# Shaping a nanobody against a Caenorhabditis PAZ domain protein

The target is a PAZ domain-containing protein from Caenorhabditis, possibly just one domain of it.

Target sequence: MSLRDHLRLYHGNWMRKTDELNNLFYSRPPVTFTVYPEEEEVTGRPGILEEYIWNVRTKDPETGEMIRLTEYFRVKYGYKIKHNDEFPIFLDDNTSVLYPPEVLYVHDLGPHDHEFPNPFTIVV

The binder is a 121-residue nanobody, numbered sequentially rather than by an antibody scheme.

Starting sequence: QVQLVETGGGSVQAGDSLTLSCAASERISSFKTLGWYRQVPGKEREPVAALYTGLDAENYADSVEGRFTISRDNAKNTMYLRMSSLKPEDTAVYYCAAAERYTFRGRYNYWGQGTQVTVSS

Backbone model:
Amino acid sequence: MSLRDHLRLYHGNWMRKTDELNNLFYSRPPVTFTVYPEEEEVTGRPGILEEYIWNVRTKDPETGEMIRLTEYFRVKYGYKIKHNDEFPIFLDDNTSVLYPPEVLYVHDLGPHDHEFPNPFTIVV
Amino acid sequence: QVQLVETGGGSVQAGDSLTLSCAASERISSFKTLGWYRQVPGKEREPVAALYTGLDAENYADSVEGRFTISRDNAKNTMYLRMSSLKPEDTAVYYCAAAERYTFRGRYNYWGQGTQVTVSS
Repeated sequence: MSLRDHLRLYHGNWMRKTDELNNLFYSRPPVTFTVYPEEEEVTGRPGILEEYIWNVRTKDPETGEMIRLTEYFRVKYGYKIKHNDEFPIFLDDNTSVLYPPEVLYVHDLGPHDHEFPNPFTIVV
Repeated sequence: QVQLVETGGGSVQAGDSLTLSCAASERISSFKTLGWYRQVPGKEREPVAALYTGLDAENYADSVEGRFTISRDNAKNTMYLRMSSLKPEDTAVYYCAAAERYTFRGRYNYWGQGTQVTVSS
């Protein structure tokens, strides 16, 4: 399942729950994702940046230049972001790249994550 | 309580440059977002620029892209907005702000009092 799928399972209007979600993510271990389309693996605590994907810039890690996130994925990966009216994801404070939730595919989080409908977001 | 104080506002002519400063009473490195807003009388405040301190990233409103630059100096505990190629439509009260979350137009926790920038033709 993508991180986008997990966010929607947590709440259909998850973008109104960014504080709650970010607190939950911060309280949990780092997550390993597969990033499409290249199938690169990345690990970090996810967090939601509160601005629409169509209106944010990210730092290109190879050039150091700020580029629109949509342009970065189009140029670097040949990928058109499908849900650019959603908020992007950062991974820990030290990452230089923002991700659309739709490209982050979750690996297993551990045994406790199976107790709830959304393994990222329902922790007592 | 965090206090933010803007300085550097004034009257300039179209095409001029101006740098705004915002001094903070707390360490600016402890906030996730450092931001600048502006407000034209009778309109809502609008975001102008944001610096995401832990992401080494920044964002700008389309209307100021390529003309304005947000920056900071942690040693002076100050953030800046360098405004170049100023236009009359940049005339507004400018506010600095700080947030404990990564945001551009969402909730900011602390706000300055504002400084007037007036750009004449």

The target's site includes helix residues T18 and D19, strand residues such as L49, R57, K59, M66 and F90, and loop residues such as E50, E51 and T95. All structures and binding effects here are computed; none are measured. Each variant is compared with the template, the best design so far.

## 1. G54->L

Q: What does G54->L do in the binder's CDR2?

A: The variant is predicted to bind much worse. Glycine only grazes target N94 and T95, and with leucine no reliable pose emerges. The loop may need glycine's flexibility or small size.

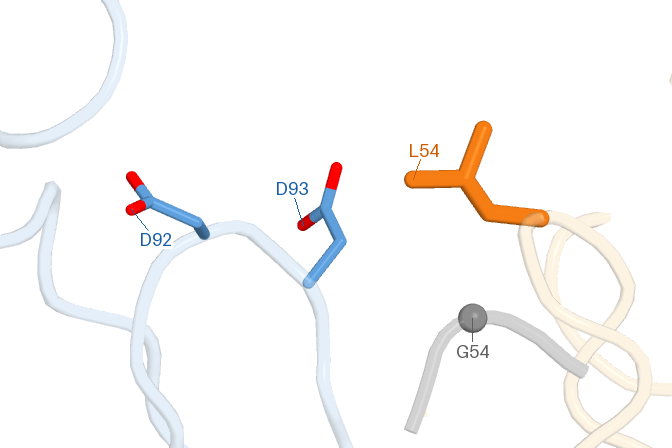
G54->L near target D92 and D93, with the old side chain gray, the new one orange and target residues blue. These views use one predicted model apiece and draw its polar contacts as dashes; the text counts only contacts that most of the models share.

## 2. R101->L

Q: How does R101->L fare in CDR3?

A: It is predicted to bind far worse. Arginine forms salt bridges with target D19 and E50, whereas the leucine variant cannot be placed with confidence. These acidic residues probably need a positive partner.

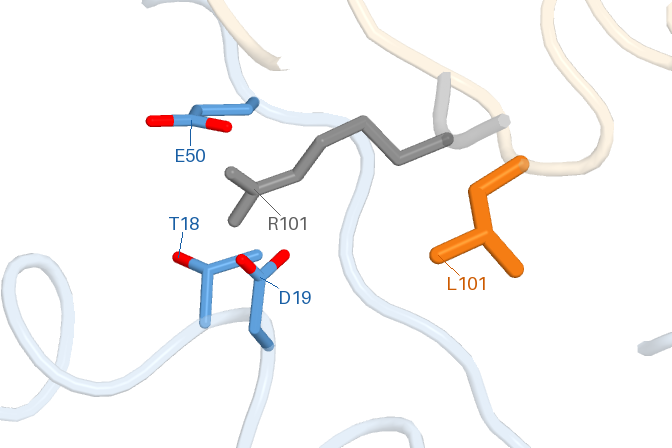
R101->L with target T18, D19 and E50.

## 3. G106->R

Q: What follows from G106->R, also in CDR3?

A: This variant is predicted to bind better and becomes the template. Glycine brushes target E50, and arginine makes no lasting contact, so local contacts do not explain the gain. Elsewhere, binder G54 and L55 engage target T95, while binder D56 loses its salt bridge to target K59.

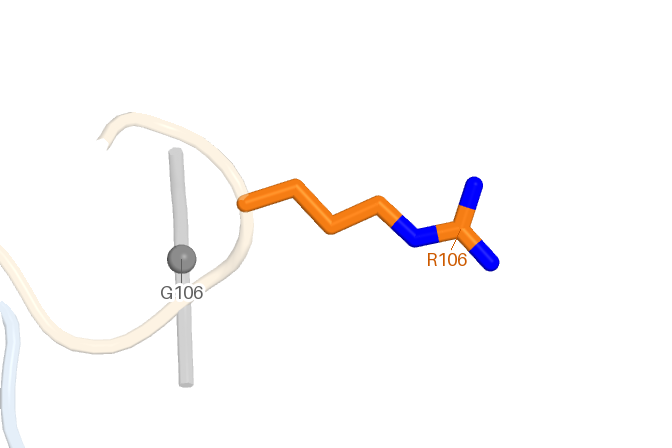
G106->R, with the old binder laid onto the new pose and no target residue near enough to draw.

## 4. R105->S

Q: What happens with R105->S in CDR3?

A: The design is predicted to bind much better, and the change is kept. In the template, this arginine hardly reaches target E50. Serine hydrogen-bonds to target E51 through both backbone and side chain. The pose shifts, and binder D56 regains its salt bridge to target K59. A small polar residue may let the loop settle closer.

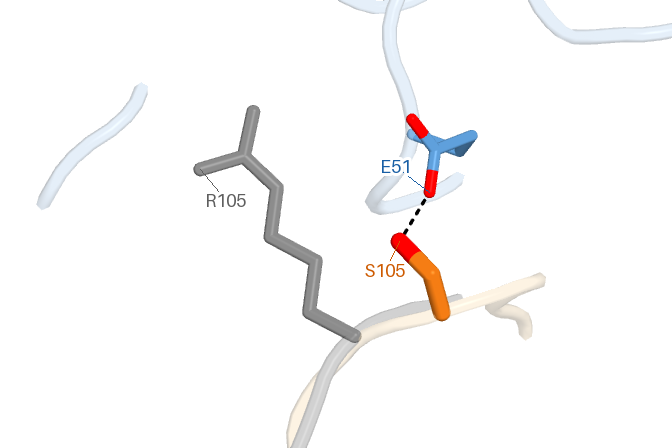
R105->S beside target E51, with the old binder laid onto the new pose.

## 5. R107->Y

Q: What is the effect of R107->Y in CDR3?

A: The variant is predicted to bind far worse. Arginine hydrogen-bonds to target T18 and forms salt bridges with D19 and E50. Tyrosine cannot supply that charge, a likely reason why no dependable pose is found.

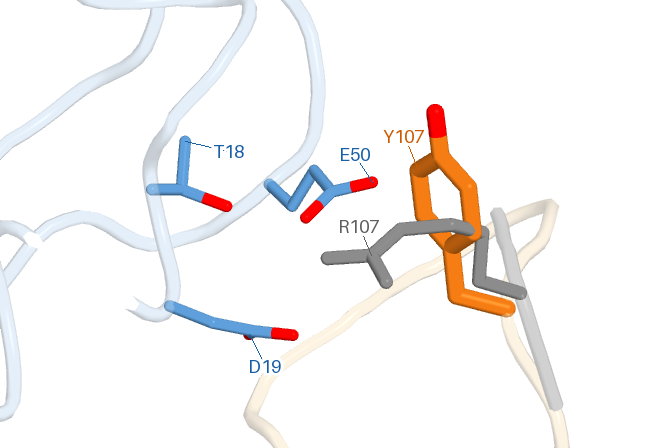
R107->Y near target T18, D19 and E50, with the variant laid onto the template's pose.

## 6. S105->D

Q: Where does S105->D in CDR3 lead?

A: It is predicted to bind much worse. Serine's hydrogen bonds to target E51 disappear, aspartate sits near the likewise negative target E50, and the pose moves. Repulsion is the probable cause: a small side chain alone is not enough.

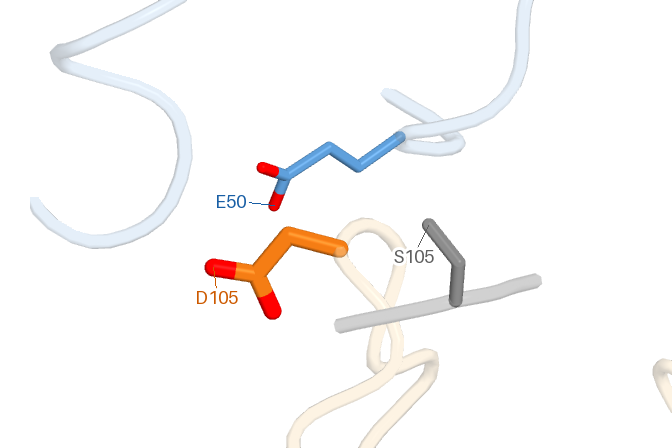
S105->D beside target E50, with the old binder laid onto the new pose.

## 7. A57->L

Q: How does A57->L affect CDR2?

A: The result is predicted to bind better and is the new template. Alanine only skims target M66 and S96, while leucine nestles against T58, M66, T95, S96 and L98. It seems to fill a partly hydrophobic space. Neighbouring binder D56 also gains backbone hydrogen bonds to target T95.

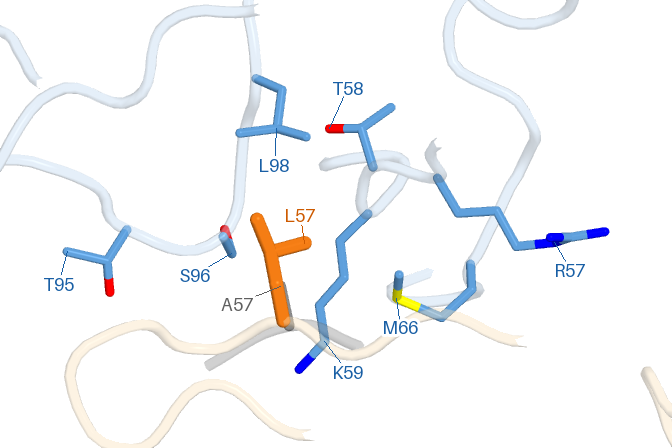
A57->L among target R57, T58, K59, M66, T95, S96 and L98.

## 8. R107->A

Q: What comes of R107->A in CDR3?

A: This variant is predicted to bind worse. Alanine keeps none of arginine's links to target T18, D19 and E50, although binder R101 picks up a salt bridge to E50. Since both small and bulky neutral replacements lose ground, arginine's charge and reach probably matter.

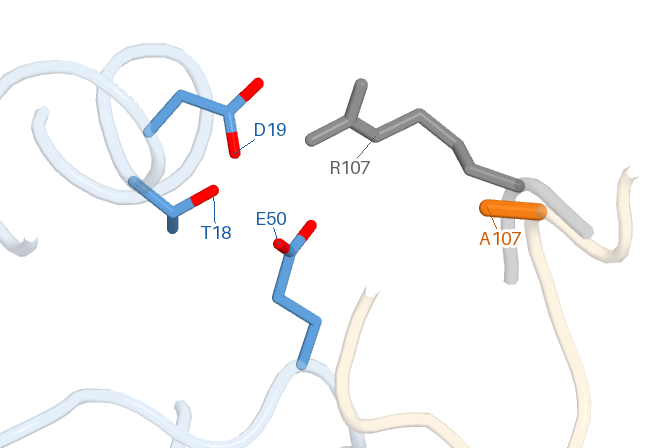
R107->A with target T18, D19 and E50.

## 9. R106->Q

Q: How does R106->Q in CDR3 compare?

A: It is predicted to bind about as well, so the template stays. By now arginine lies against target E50, Y52 and F87 and hydrogen-bonds to that tyrosine. Glutamine instead rests on target E50 and E51, hydrogen-bonding to E51. Positive charge appears optional here.

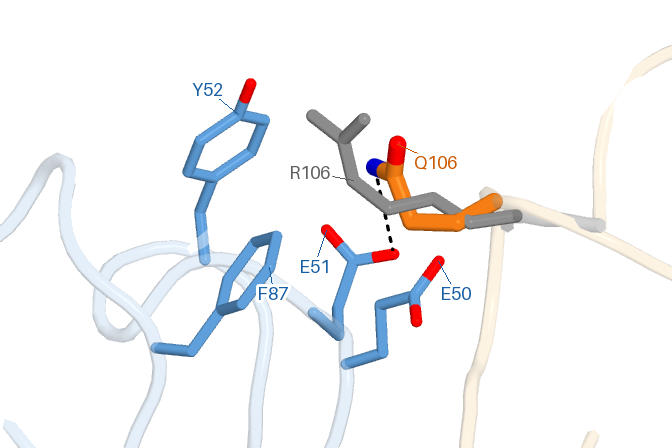
R106->Q with target E50, E51, Y52 and F87.

## 10. E58->D

Q: What does E58->D do in CDR2?

A: Predicted binding is essentially unchanged, and arginine and the other template residues stay as they are. Glutamate has only glancing contact with target R57 and M66, and aspartate with M66. Shortening so peripheral a side chain apparently costs little.

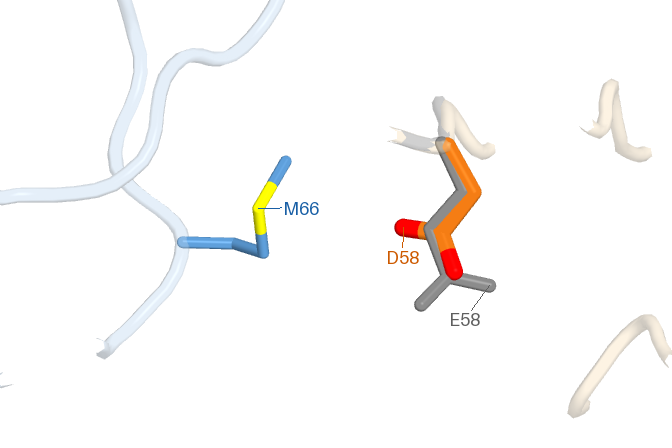
E58->D beside target M66.

## 11. D56->N

Q: What happens with D56->N in CDR2?

A: The variant is predicted to bind about the same and is not adopted. Aspartate's salt bridge to target K59 gives way to hydrogen bonds, while the backbone bonds to target T95 and contact with S96 persist. Neutral polar contacts seem an adequate substitute.

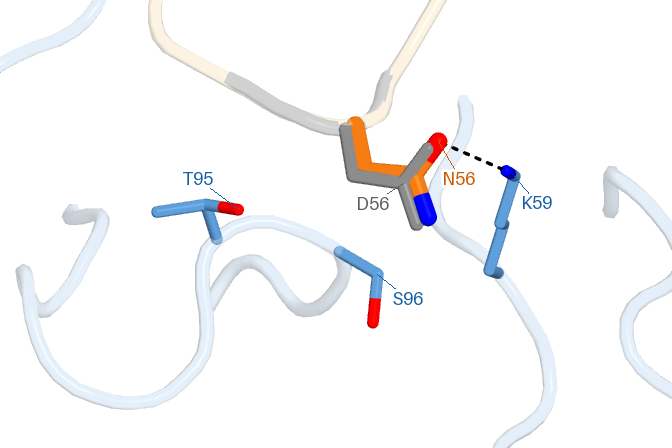
D56->N with target K59, T95 and S96.

## 12. R106->V

Q: How does the design respond to R106->V in CDR3?

A: It is predicted to bind worse. Valine still touches target E50 and F87 but loses arginine's contact and hydrogen bond with target Y52. Given that glutamine is tolerated, the position seems to prefer a long side chain able to hydrogen-bond.

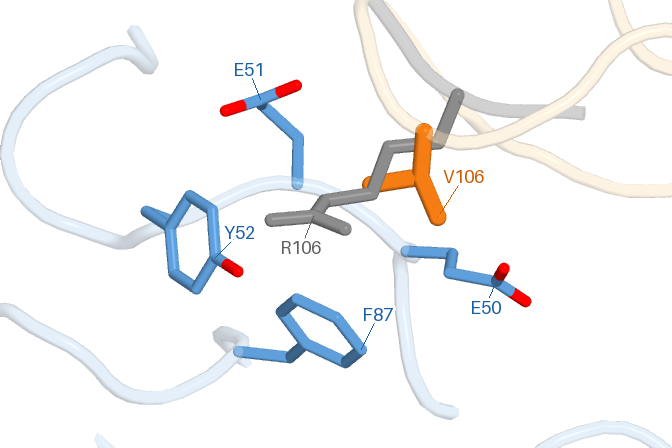
R106->V with target E50, E51, Y52 and F87.

## 13. F104->N

Q: What results from F104->N in CDR3?

A: The variant is predicted to bind far worse. Phenylalanine lies against target E51 and N55, whereas asparagine hydrogen-bonds to the backbone of target E50. Binder D56 also loses its hold on target T95 and S96. The new bonds apparently cannot replace the ring's broad contact.

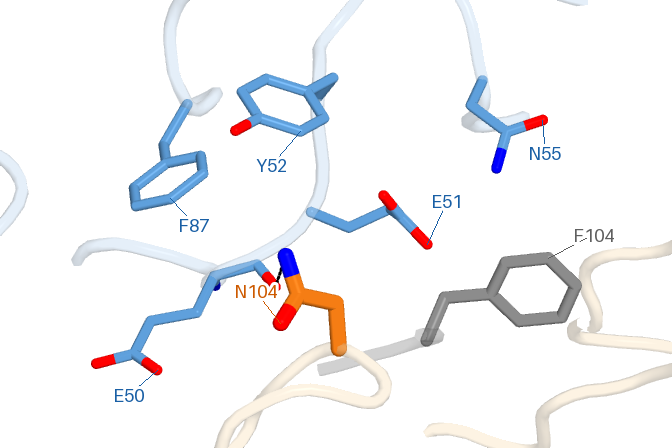
F104->N with target E50, E51, Y52, N55 and F87.

## 14. L55->Y

Q: How does L55->Y play out in CDR2?

A: The design is predicted to bind much worse. Leucine sits against target F90 and T95, but tyrosine contacts D93 and N94 instead. Binder D56 loses its salt bridge to target K59 and its bonds to T95. The larger ring may not fit leucine's hydrophobic spot.

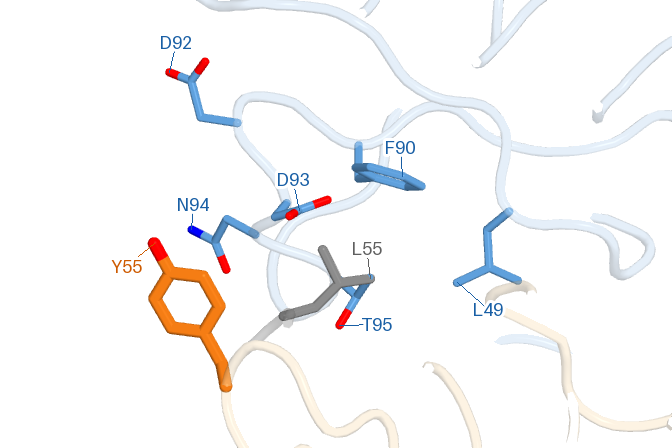
L55->Y with target L49, F90, D92, D93, N94 and T95.

## 15. Y102->K

Q: What does Y102->K bring to CDR3?

A: It is predicted to bind far worse. Tyrosine covers target L49 and F90 and shares a backbone hydrogen bond with E50. With lysine, no trustworthy pose remains. Despite the acidic residues nearby, a charge probably suits this nonpolar patch poorly.

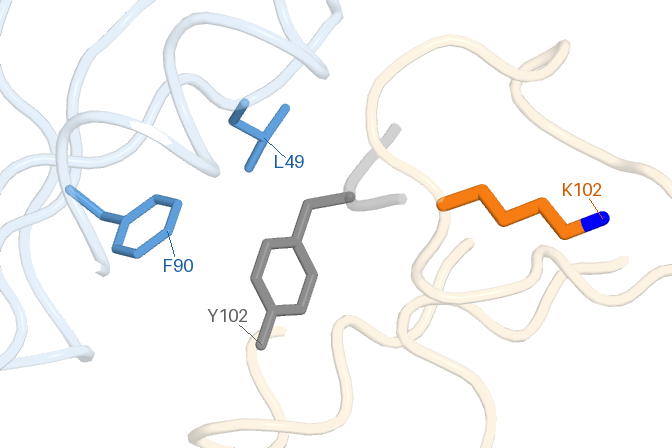
Y102->K near target L49 and F90, with the variant laid onto the template's pose.

## 16. D56->S

Q: What is the effect of D56->S in CDR2?

A: The variant is predicted to bind much as before, leaving the template in place. Serine gives up the salt bridge to target K59 but bonds to it through the backbone, keeps the contacts with T95 and S96, and adds a side-chain hydrogen bond to T95. As with asparagine, backbone bonding seems more important than charge.

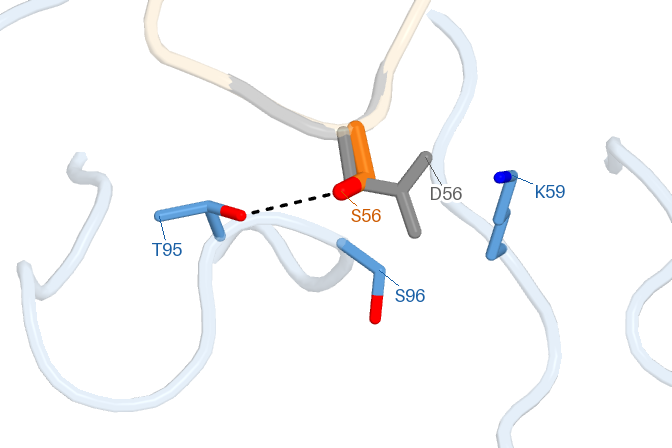
D56->S with target K59, T95 and S96.

## What this target wants

The best design combines G106->R, R105->S and A57->L. It is predicted to bind far better than the start, with a confidently modelled interface.

Final sequence: QVQLVETGGGSVQAGDSLTLSCAASERISSFKTLGWYRQVPGKEREPVAALYTGLDLENYADSVEGRFTISRDNAKNTMYLRMSSLKPEDTAVYYCAAAERYTFSRRYNYWGQGTQVTVSS

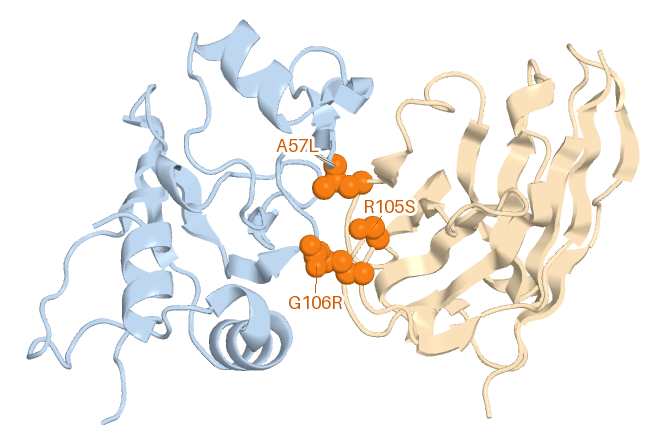
The final complex, with the target pale blue, the binder pale orange and side chains that differ from the start as orange spheres.

In CDR3, the predictions favor arginines at binder positions 101 and 107, facing target D19 and E50. They also favor aromatic Y102 over target L49 and F90, aromatic F104 against target E51 and N55, a small neutral hydrogen-bonding residue at 105, and a long polar one at 106.

In CDR2, they favor glycine at 54, leucine at 55 against target F90, and leucine at 57 beside target M66 and L98. Binder position 56 accepts aspartate, asparagine or serine, and 58 accepts either acid. Binder N59, Y60, D62 and E65 also contact target R57, but their importance is not tested directly.

The predictions argue against removing the arginines at binder positions 101 and 107, placing an acid at 105, using valine at 106, adding bulk at 54 or 55, or trading the rings at 102 and 104 for charged or small polar side chains.